Steps toward a tighter predicted interface on a DUF3859 domain-containing protein

The site considered here poses a mixed chemical problem. Exposed aromatic side chains and loops rich in glycine and proline offer nonpolar surface, but acidic and basic side chains are scattered among them. A binder must therefore cover greasy surface without leaving charges unanswered or setting like charges against each other. The target was a bacterial DUF3859 domain-containing protein, and the binder a helical minibinder of 78 residues. Every structure and every outcome below was computed; none of the binding was measured in the laboratory.

Target sequence: MAKKKPDVSMHSHGLYDGWDRESKDLPNLVKITTEIETALDVEFGYILRIRNARNSKITFRIEHPPFKGPGGGIAPPFVGELYVKTNDFRFFLGDTIWAPVEDKRGEWRLITWLDGEKVADKTLTMV

Starting design, the first parent: MSAKEEIRKIFEEDDNPDPNLALKKLYEMSKDMNLEETKDFYESVKEIKKEFGKKYPDLFKFELFKIEQRIEYLEKQQ

Computed backbone of the complex, before any changes:
């Protein structure tokens, strides 16, 4: 059987809420938006649907406002990687606002690559 | 059910863990904790980081910092 080409689409973006302690792999979408009010415990990001790419490598980067990290300097961008788990995979990238709140205000640029090819590059503004 | 056990399972059962899933579970477990529970949670996350740190050297480094900041926040609320 011929292998299908990978397909990536943005399923949703914006404001999400947490899930309860019963296991879910994804947060629940509350509102599609690129502007989200900055408040404690607010969750934002996007969900990608990645098809026909089992075992492809996801890498990601979150460029964020210049808040402090451990050691007192400006925190570097958040980065990470994982391999696509299934041929119809949903991947959430984002964060949840933590204290102190005011230095999280601003632009958050969420970037995802699949096997080195950029497949998402979305900026959400925490207002 | 133990928060520590749930987080450990992510890394025991999967050689390809999704770091965002682990972070999401950490947040959901901790968001309703009081100060004492949050301090206990912080120690549990440190233990998991130590247990898996050879395989994942940067595991939870920033997340421990977030928990420290939450402890400071809760102390100011007392």
């Amino acid at each position: 059987m011929a292998k299908k080409k990978p397909d990536v689409s943005m399923h949703s973006h914006g404001l999400y809420d947490g899930w309860d302690r019963e296991s879910k792999d994804l947060p629940n979408l509350v509102k599609i938006t690129t502007e989200i009010e900055t408040a404690l415990d607010v969750e934002f990001g996007y969900i990608l649907r990645i098809r026909n790419a089992r075992n492809s490598k996801i890498t990601f980067r979150i460029e964020h406002p210049p808040f402090k990290g451990p050691g007192g300097g400006i925190a570097p961008p958040f980065v990470g990687e994982l391999y696509v788990k299934t041929n119809d995979f949903r991947f959430f990238l984002g964060d949840t606002i933590w204290a102190p709140v005011e230095d999280k205000r601003g632009e958050w640029r969420l970037i995802t690559w699949l096997d080195g090819e950029k497949v998402a590059d979305k900026t959400l503004t925490m207002v | 059910m133990s928060a520590k056990e749930e987080i450990r399972k992510i890394f025991e059962e999967d050689d390809n863990p999704d770091p965002n899933l682990a972070l999401k579970k950490l947040y959901e477990m901790s968001k309703d904790m009081n100060l004492e529970e949050t301090k206990d949670f912080y120690e549990s996350v440190k233990e998991i980081k130590k247990e898996f740190g050879k395989k994942y050297p940067d595991l939870f480094k920033f997340e421990l910092f977030k928990i420290e900041q939450r402890i400071e926040y809760l102390e100011k609320q007392q």

The term "parent" means the best design so far, against which each step was compared. In the starting model, the binder met the target through the loop around D14 to D18, through helix 2 and through helix 4. Its F62 and F65 lay against the target's nonpolar surface, while D14, K24 and K66 formed salt bridges with the target's K85, E43 and D95.

Step one combined D14Y/N20Y/K25Y/R70Y. Computed binding went down, and the parent was kept. In the loop, D14 had paired with the target's K85, whereas Y14 made no lasting contact. In helix 2, the side chain of N20 had hydrogen-bonded to the backbone of the target's F92; Y20 packed against F60 instead. K25 had covered W19, which Y25 only grazed. R70, in helix 4, had little contact to lose. The binder's N16 also let go of the target's Y83. A neutral tyrosine cannot replace the charge pairing with K85, which probably contributed, though four changes came together.

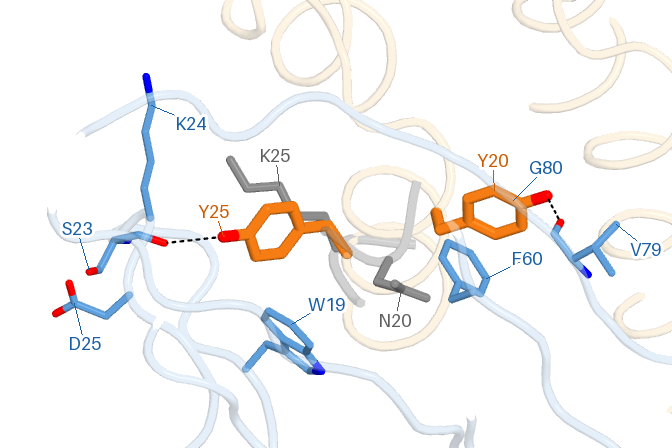
N20Y and K25Y, with the old side chains in gray, the new ones in orange and the target's W19, S23, K24, D25, F60, V79 and G80 in blue. In every panel, a dashed line is a polar contact in that particular model; the text follows the consensus of the predictions, so the two can differ.

Step two was the single substitution Q69Y. Predicted affinity fell, so the parent stayed as it was. Q69, in helix 4, had made a hydrogen bond to the target's W98. Y69 lost that bond but packed on W98, A99 and P100. More contact thus came with weaker computed binding; the larger ring may sit less comfortably here, but the contacts do not show why.

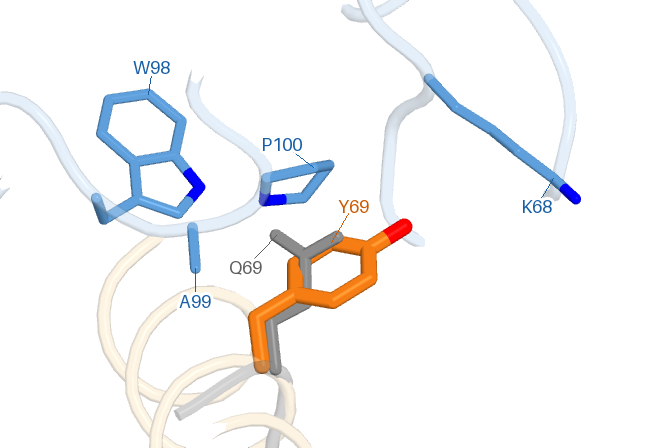
Q69Y, with the target's K68, W98, A99 and P100.

Step three brought together K25E/Y27D/F62K/K66Y. Computed binding went down by a large margin, and nothing was carried forward. In the parent, F62 of helix 4 lay among the target's F67, G69, P70, A75, F78 and W98. Y27 of helix 2 hydrogen-bonded to D41 and packed on it and T96, K25 packed on W19, and K66 held D95 while covering W98. The variant could not be placed reliably on the target, so its new contacts cannot be described. A charged lysine in the nonpolar surroundings of F62 is a likely contributor, but no single change can be blamed.

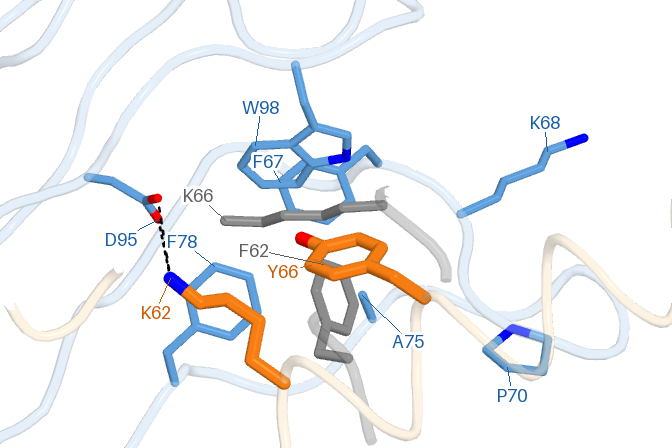
F62K and K66Y, with the target's F67, K68, P70, A75, F78, D95 and W98.

Step four paired L21F/K66V. Predicted affinity hardly moved, and the parent remained. L21, in helix 2, had packed on the target's W19 and D25; F21 kept W19 and exchanged D25 for K24. V66 still covered W98 but lost the salt bridge with D95. The binder's own K24 formed a salt bridge with D95 in its place, which may have offset the missing charge. The binder's F62, meanwhile, lost its packing on F67 and G69.

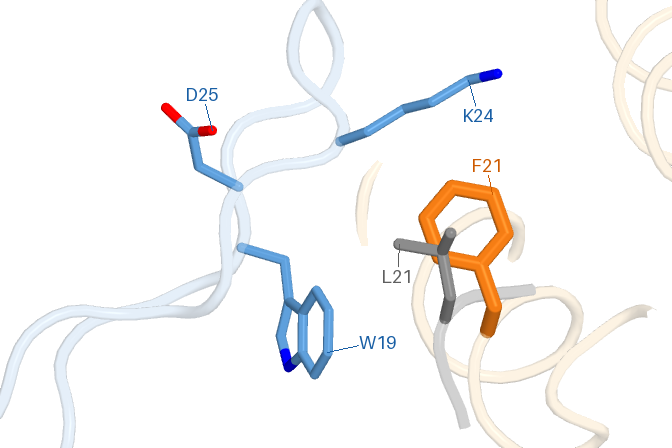
L21F, with the target's W19, K24 and D25.

Step five tested N20T/E28W/F65Y/K66I. Computed binding was essentially unchanged, and the substitutions were not adopted. T20 gave up the hydrogen bond to the backbone of F92 and packed on F60. In helix 2, E28 had touched G18 and W19 with its charge uncomfortably near the target's E43; W28 kept both contacts, added T96 and removed the repulsion. Y65, in helix 4, stayed on K68, G69 and P70, and its side chain gained a hydrogen bond to the backbone of K68. I66 kept W98 but lost D95, and Q69 lost its bond to W98. Gains and losses plausibly cancelled.

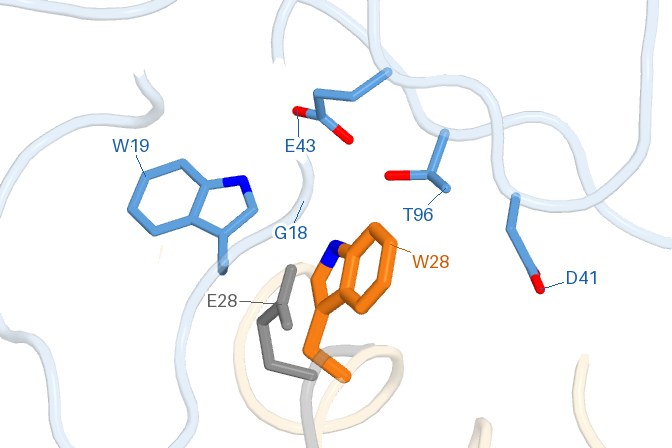
E28W, with the target's G18, W19, D41, E43 and T96.

Step six made N16M/Y27L/M29E/F65Y. The prediction came out level with the parent, which was retained. M16 lost the loop's hold on Y83 and K85, and L27 lost the contacts with D41 and T96. On the other side of the ledger, M29 of helix 2 had only brushed the target's R21, while E29 packed on it and formed a salt bridge. Y65 again bonded to the backbone of K68. The new pairing of opposite charges at R21 may have helped to make up for what was lost.

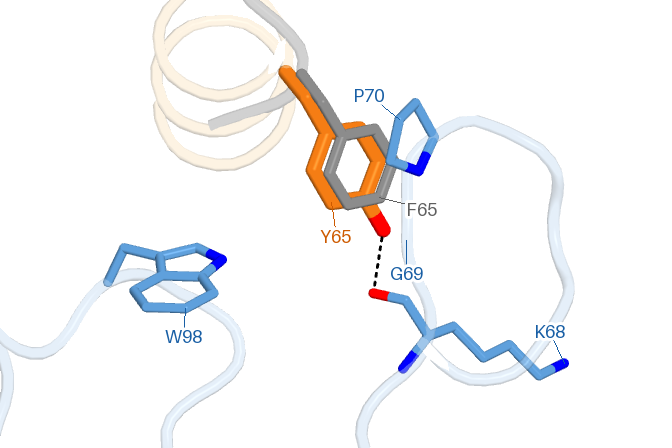
F65Y, with the target's K68, G69, P70 and W98.

Step seven joined D14E/P19G/F62I/F65W. Predicted affinity stayed about where it was, and the parent did too. E14 kept the negative charge but met K85 only lightly. P19, at the start of helix 2, had packed on the target's F60; G19 made no lasting contact. I62 reached only P70 of the earlier cluster, whereas W65 kept K68, G69 and P70 and added W98. The wider tryptophan surface may have compensated for the smaller isoleucine.

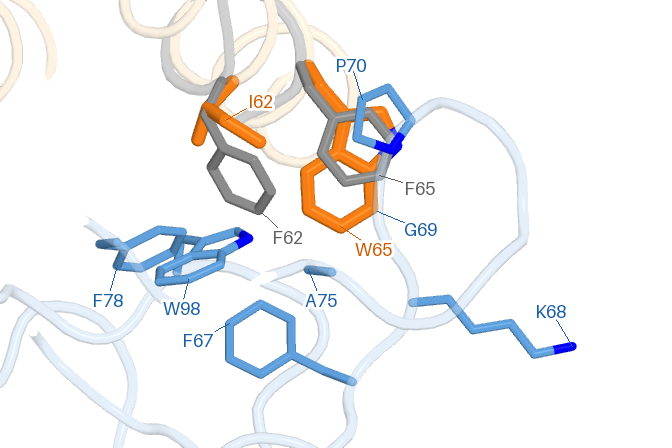
F62I and F65W, with the target's F67, K68, G69, P70, A75, F78 and W98.

Step eight consisted of P19N/K66F. Computed binding dropped steeply, and the parent was kept. N19 touched F60 and E81 only slightly, and F66 covered W98 without the salt bridge to D95. Elsewhere, D14 lost K85 and N16 lost Y83. With both D95 and K85 now unpaired, lost charge pairing may explain part of the fall, though the two substitutions cannot be separated.

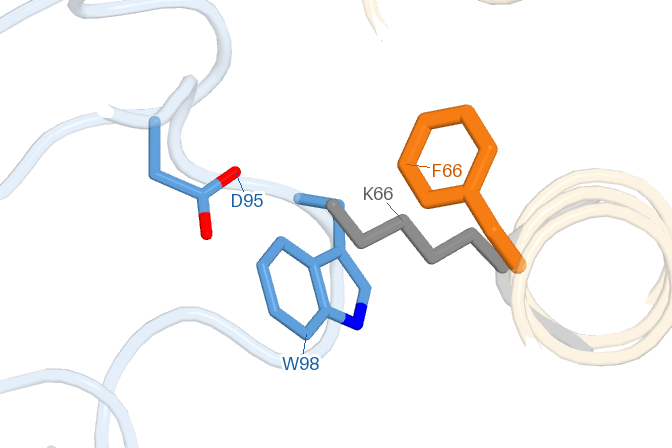
K66F, with the target's D95 and W98.

Step nine put together M29W/F65Y/K66Y/R70N. Predicted affinity fell far below that of the parent, which therefore stood. Before the change, M29 brushed R21, F65 packed on K68, G69 and P70, K66 bridged to D95 and covered W98, and R70 lay near D41. Again the model gave no trustworthy placement, so no new contacts can be read. F65Y had twice been present without a fall, so the cause more likely lies among the other three or in their combination.

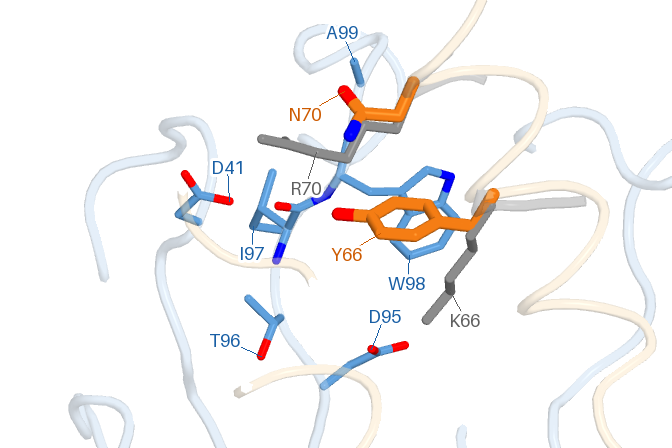
K66Y and R70N, with the variant laid onto the earlier design's pose and the target's D41, D95, T96, I97, W98 and A99 shown.

Step ten introduced P17T/D18H/E28Q/K66M. Computed binding declined, and none of the four was carried forward. In the loop, T17 packed on K85, but H18 exchanged packing on L82 for a faint touch on F92. Q28 removed the like charge near E43 and packed on R21, yet left G18 and W19. M66 kept W98 and lost D95, while D14 lost K85 and N16 lost Y83. As in step eight, the salt bridges to D95 and K85 disappeared together, which may have mattered.

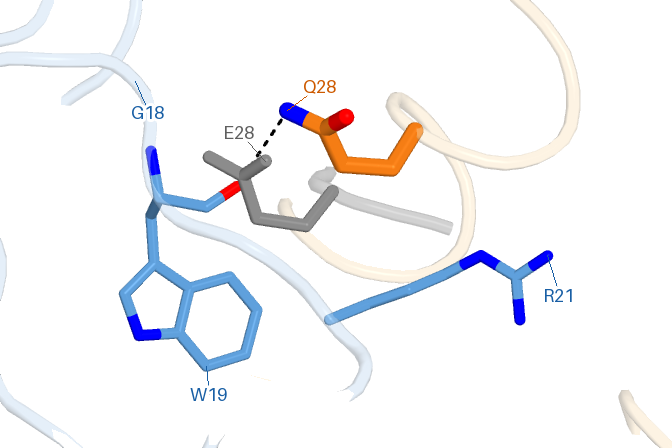
E28Q, with the target's G18, W19 and R21.

Step eleven was M29I alone. Predicted affinity rose, and the variant became the new parent. M29 had only skimmed the target's R21; I29 packed on it, and the side chain of the neighboring K25 formed a hydrogen bond to the backbone of R21. Because nothing else was changed, the gain belongs to this substitution. The compact, nonpolar isoleucine probably fits better against R21 than the longer methionine.

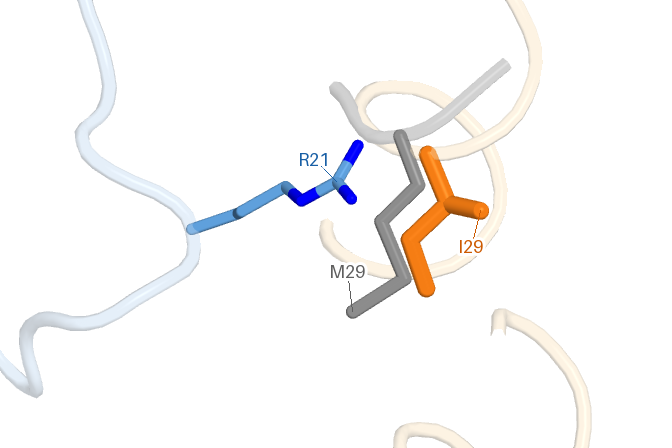
M29I, with the target's R21.

Step twelve applied Y27H/F62Y to the new parent. Computed binding went down, and the parent with I29 was retained. H27 kept the hydrogen bond to D41 and the packing on T96, but no longer packed on D41. Y62 held only F78, where F62 had also covered F67, P70, A75 and W98. K25 lost its bond to the backbone of R21. The shrinkage of nonpolar contact around position 62 is a plausible reason, although position 27 changed as well.

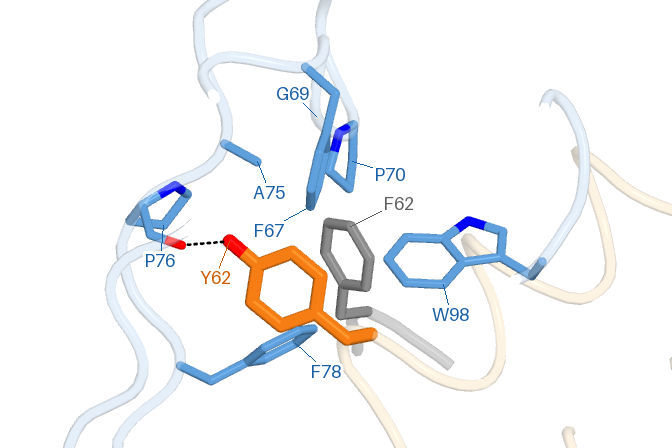
F62Y, with the target's F67, G69, P70, A75, P76, F78 and W98.

Step thirteen set L21Q/E63V into the parent. Predicted affinity went up, and both substitutions were carried forward. The binder's placement shifted. L21 had packed on the target's L26; Q21 packed on W19 and its side chain hydrogen-bonded to the backbone of D25. In helix 4, E63 had made no lasting contact, while V63 packed on W98. N20 moved its hydrogen bond from the backbone of F92 to that of G94. Nonpolar valine presumably suits the indole of W98 better than charged glutamate, but the two changes were not tested apart.

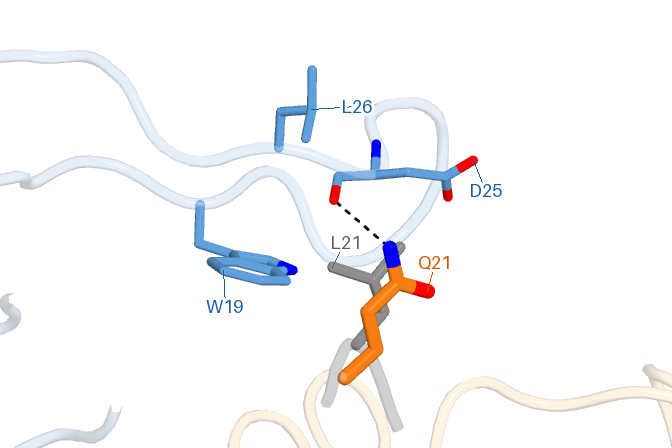
L21Q, with the target's W19, D25 and L26.

Step fourteen combined N16D/P19F/Y27K/F62Q. Computed binding fell heavily, and the parent was left unchanged. D16 lost Y83, though its backbone bonded to K85. F19 kept F60 but lost E81 and L82. K27 formed a salt bridge with D41 and gave up the packing of Y27 on D41, T96 and W98. Q62 kept F78 but lost H64 and F67. The added charge pair probably could not repay so much lost packing.

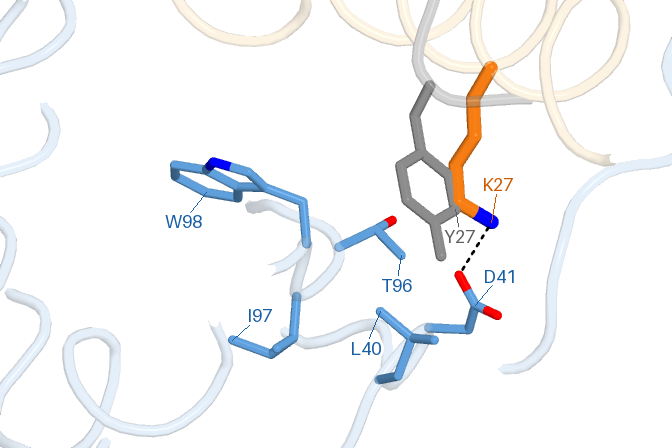
Y27K, with the target's L40, D41, T96, I97 and W98.

Step fifteen made Q21L/D58T/F62L/F65L. The prediction showed no clear change, and the parent held its place. L21 kept W19 without the hydrogen bond to the backbone of D25. T58, in helix 4, packed on F78 as well as V79. L62 kept F67 and F78 but lost H64; L65 kept F67, G69 and A75 but lost K68, G73 and I74. Leucine is still nonpolar, which may be why losing two aromatic rings cost so little in the model.

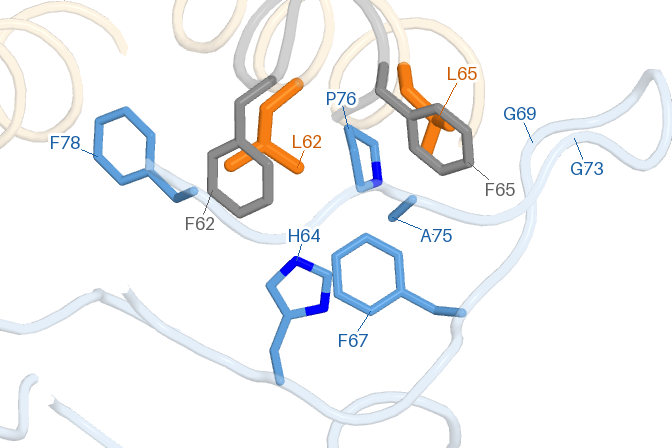
F65L and F62L, with the target's H64, F67, G69, G73, A75, P76 and F78.

Step sixteen paired E28L/F62Y. Predicted affinity was nearly the same, so neither was adopted. L28 packed on W19, D20 and R21, and its backbone kept the hydrogen bond to R21. Unlike in step twelve, Y62 preserved the contacts of its predecessor, H64, F67 and F78, and added a hydrogen bond to D95. Tyrosine's polar hydroxyl suits an acidic neighbor, but the contacts do not explain why these additions brought no gain.

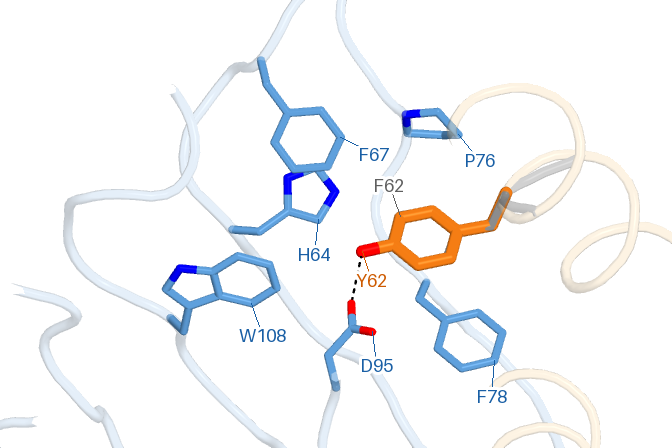
F62Y, with the target's H64, F67, P76, F78, D95 and W108.

Step seventeen brought in P17I/N20A/Q21L/F62Y. Computed binding improved, and all four entered the new parent. I17 still only grazed the target, at E81 and L82. A20 packed on F92 and L93 and gave up the hydrogen bond to the backbone of G94. L21, a return to the original residue, packed on L26 and F92 rather than W19. Y62 kept H64, F67 and F78, added P76 and hydrogen-bonded to D95. More nonpolar contact in helix 2 may have outweighed the lost hydrogen bonds, but the share of each substitution is unknown.

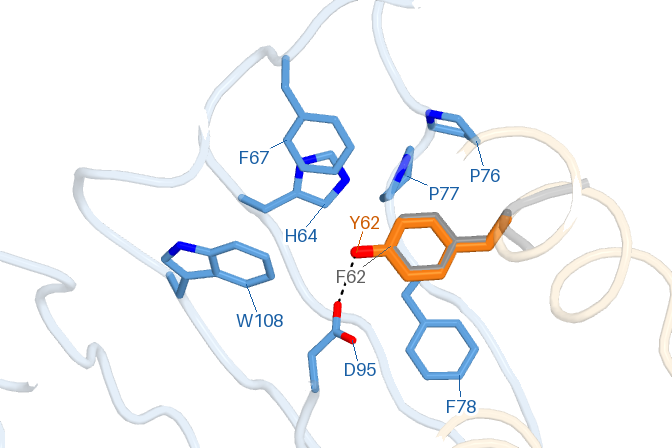
F62Y, with the target's H64, F67, P76, P77, F78, D95 and W108.

Step eighteen tried E28L by itself. Predicted affinity did not shift noticeably, and the parent kept E28. L28 added packing on W19 to that on R21 and kept the backbone hydrogen bond to R21, but K25 lost its own packing on W19. One contact with the tryptophan may simply have replaced another.

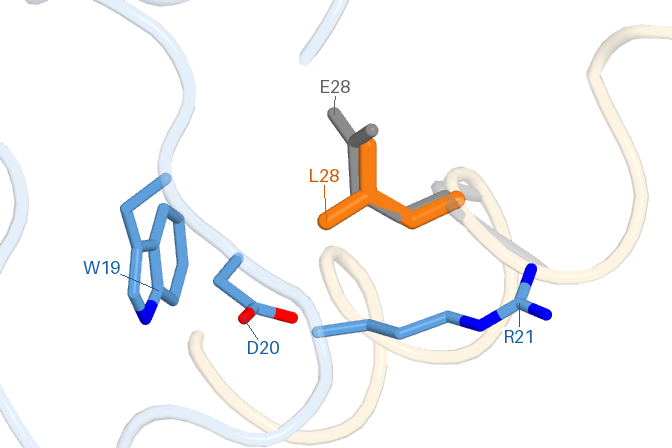
E28L, with the target's W19, D20 and R21.

The best design overall was therefore the one from step seventeen, with a predicted affinity far above that of the start. It differs from the start by P17I/N20A/M29I/F62Y/E63V.

Final design: MSAKEEIRKIFEEDDNIDPALALKKLYEISKDMNLEETKDFYESVKEIKKEFGKKYPDLFKYVLFKIEQRIEYLEKQQ

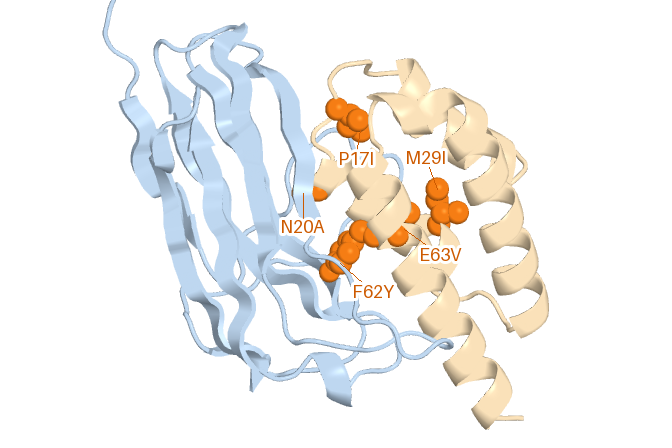
The whole final complex, with the target in pale blue, the binder in pale orange and the side chains that differ from the start as orange spheres.

For this target, the predictions favor a broad nonpolar face on helix 4, bordered by well-placed charges. Position 62 wants a nonpolar or aromatic side chain against F67 and F78. Lysine and glutamine there accompanied large falls, while tyrosine's result varied with its partners, and it did best where it kept its packing and also reached D95. Position 65 accepted phenylalanine, tyrosine, tryptophan or leucine, so bulk and nonpolar surface seem to matter more than one exact shape. Valine at 63 is favored against W98, with the doubt that it arrived together with a change at 21. Q69 is best left alone, since tyrosine by itself lowered computed binding.

On helix 2, isoleucine at 29 has the clearest support, having been tested alone beside R21. Position 20 appears to prefer something small: alanine was part of a gain, threonine of a level result and tyrosine of a fall. Y27 combines packing with a hydrogen bond to D41; leucine was tolerated once, but aspartate, histidine and lysine all appeared in steps that fell. Proline at 19 is the safer choice near F60, as asparagine and phenylalanine both came with steep falls, though glycine did not. Position 28 is forgiving, and leucine there changed nothing on its own.

Charges should answer the target's own: an acid at 14 for K85, K24 for E43 and K66 for D95. Valine or isoleucine at 66 was tolerated in mixed steps, but the computed losses were plain or large when the pairings at D95 and K85 vanished together. What the predictions advise against is placing charged or polar groups in the nonpolar patch around F67 and F78, and trading well-packed side chains for a lone new salt bridge.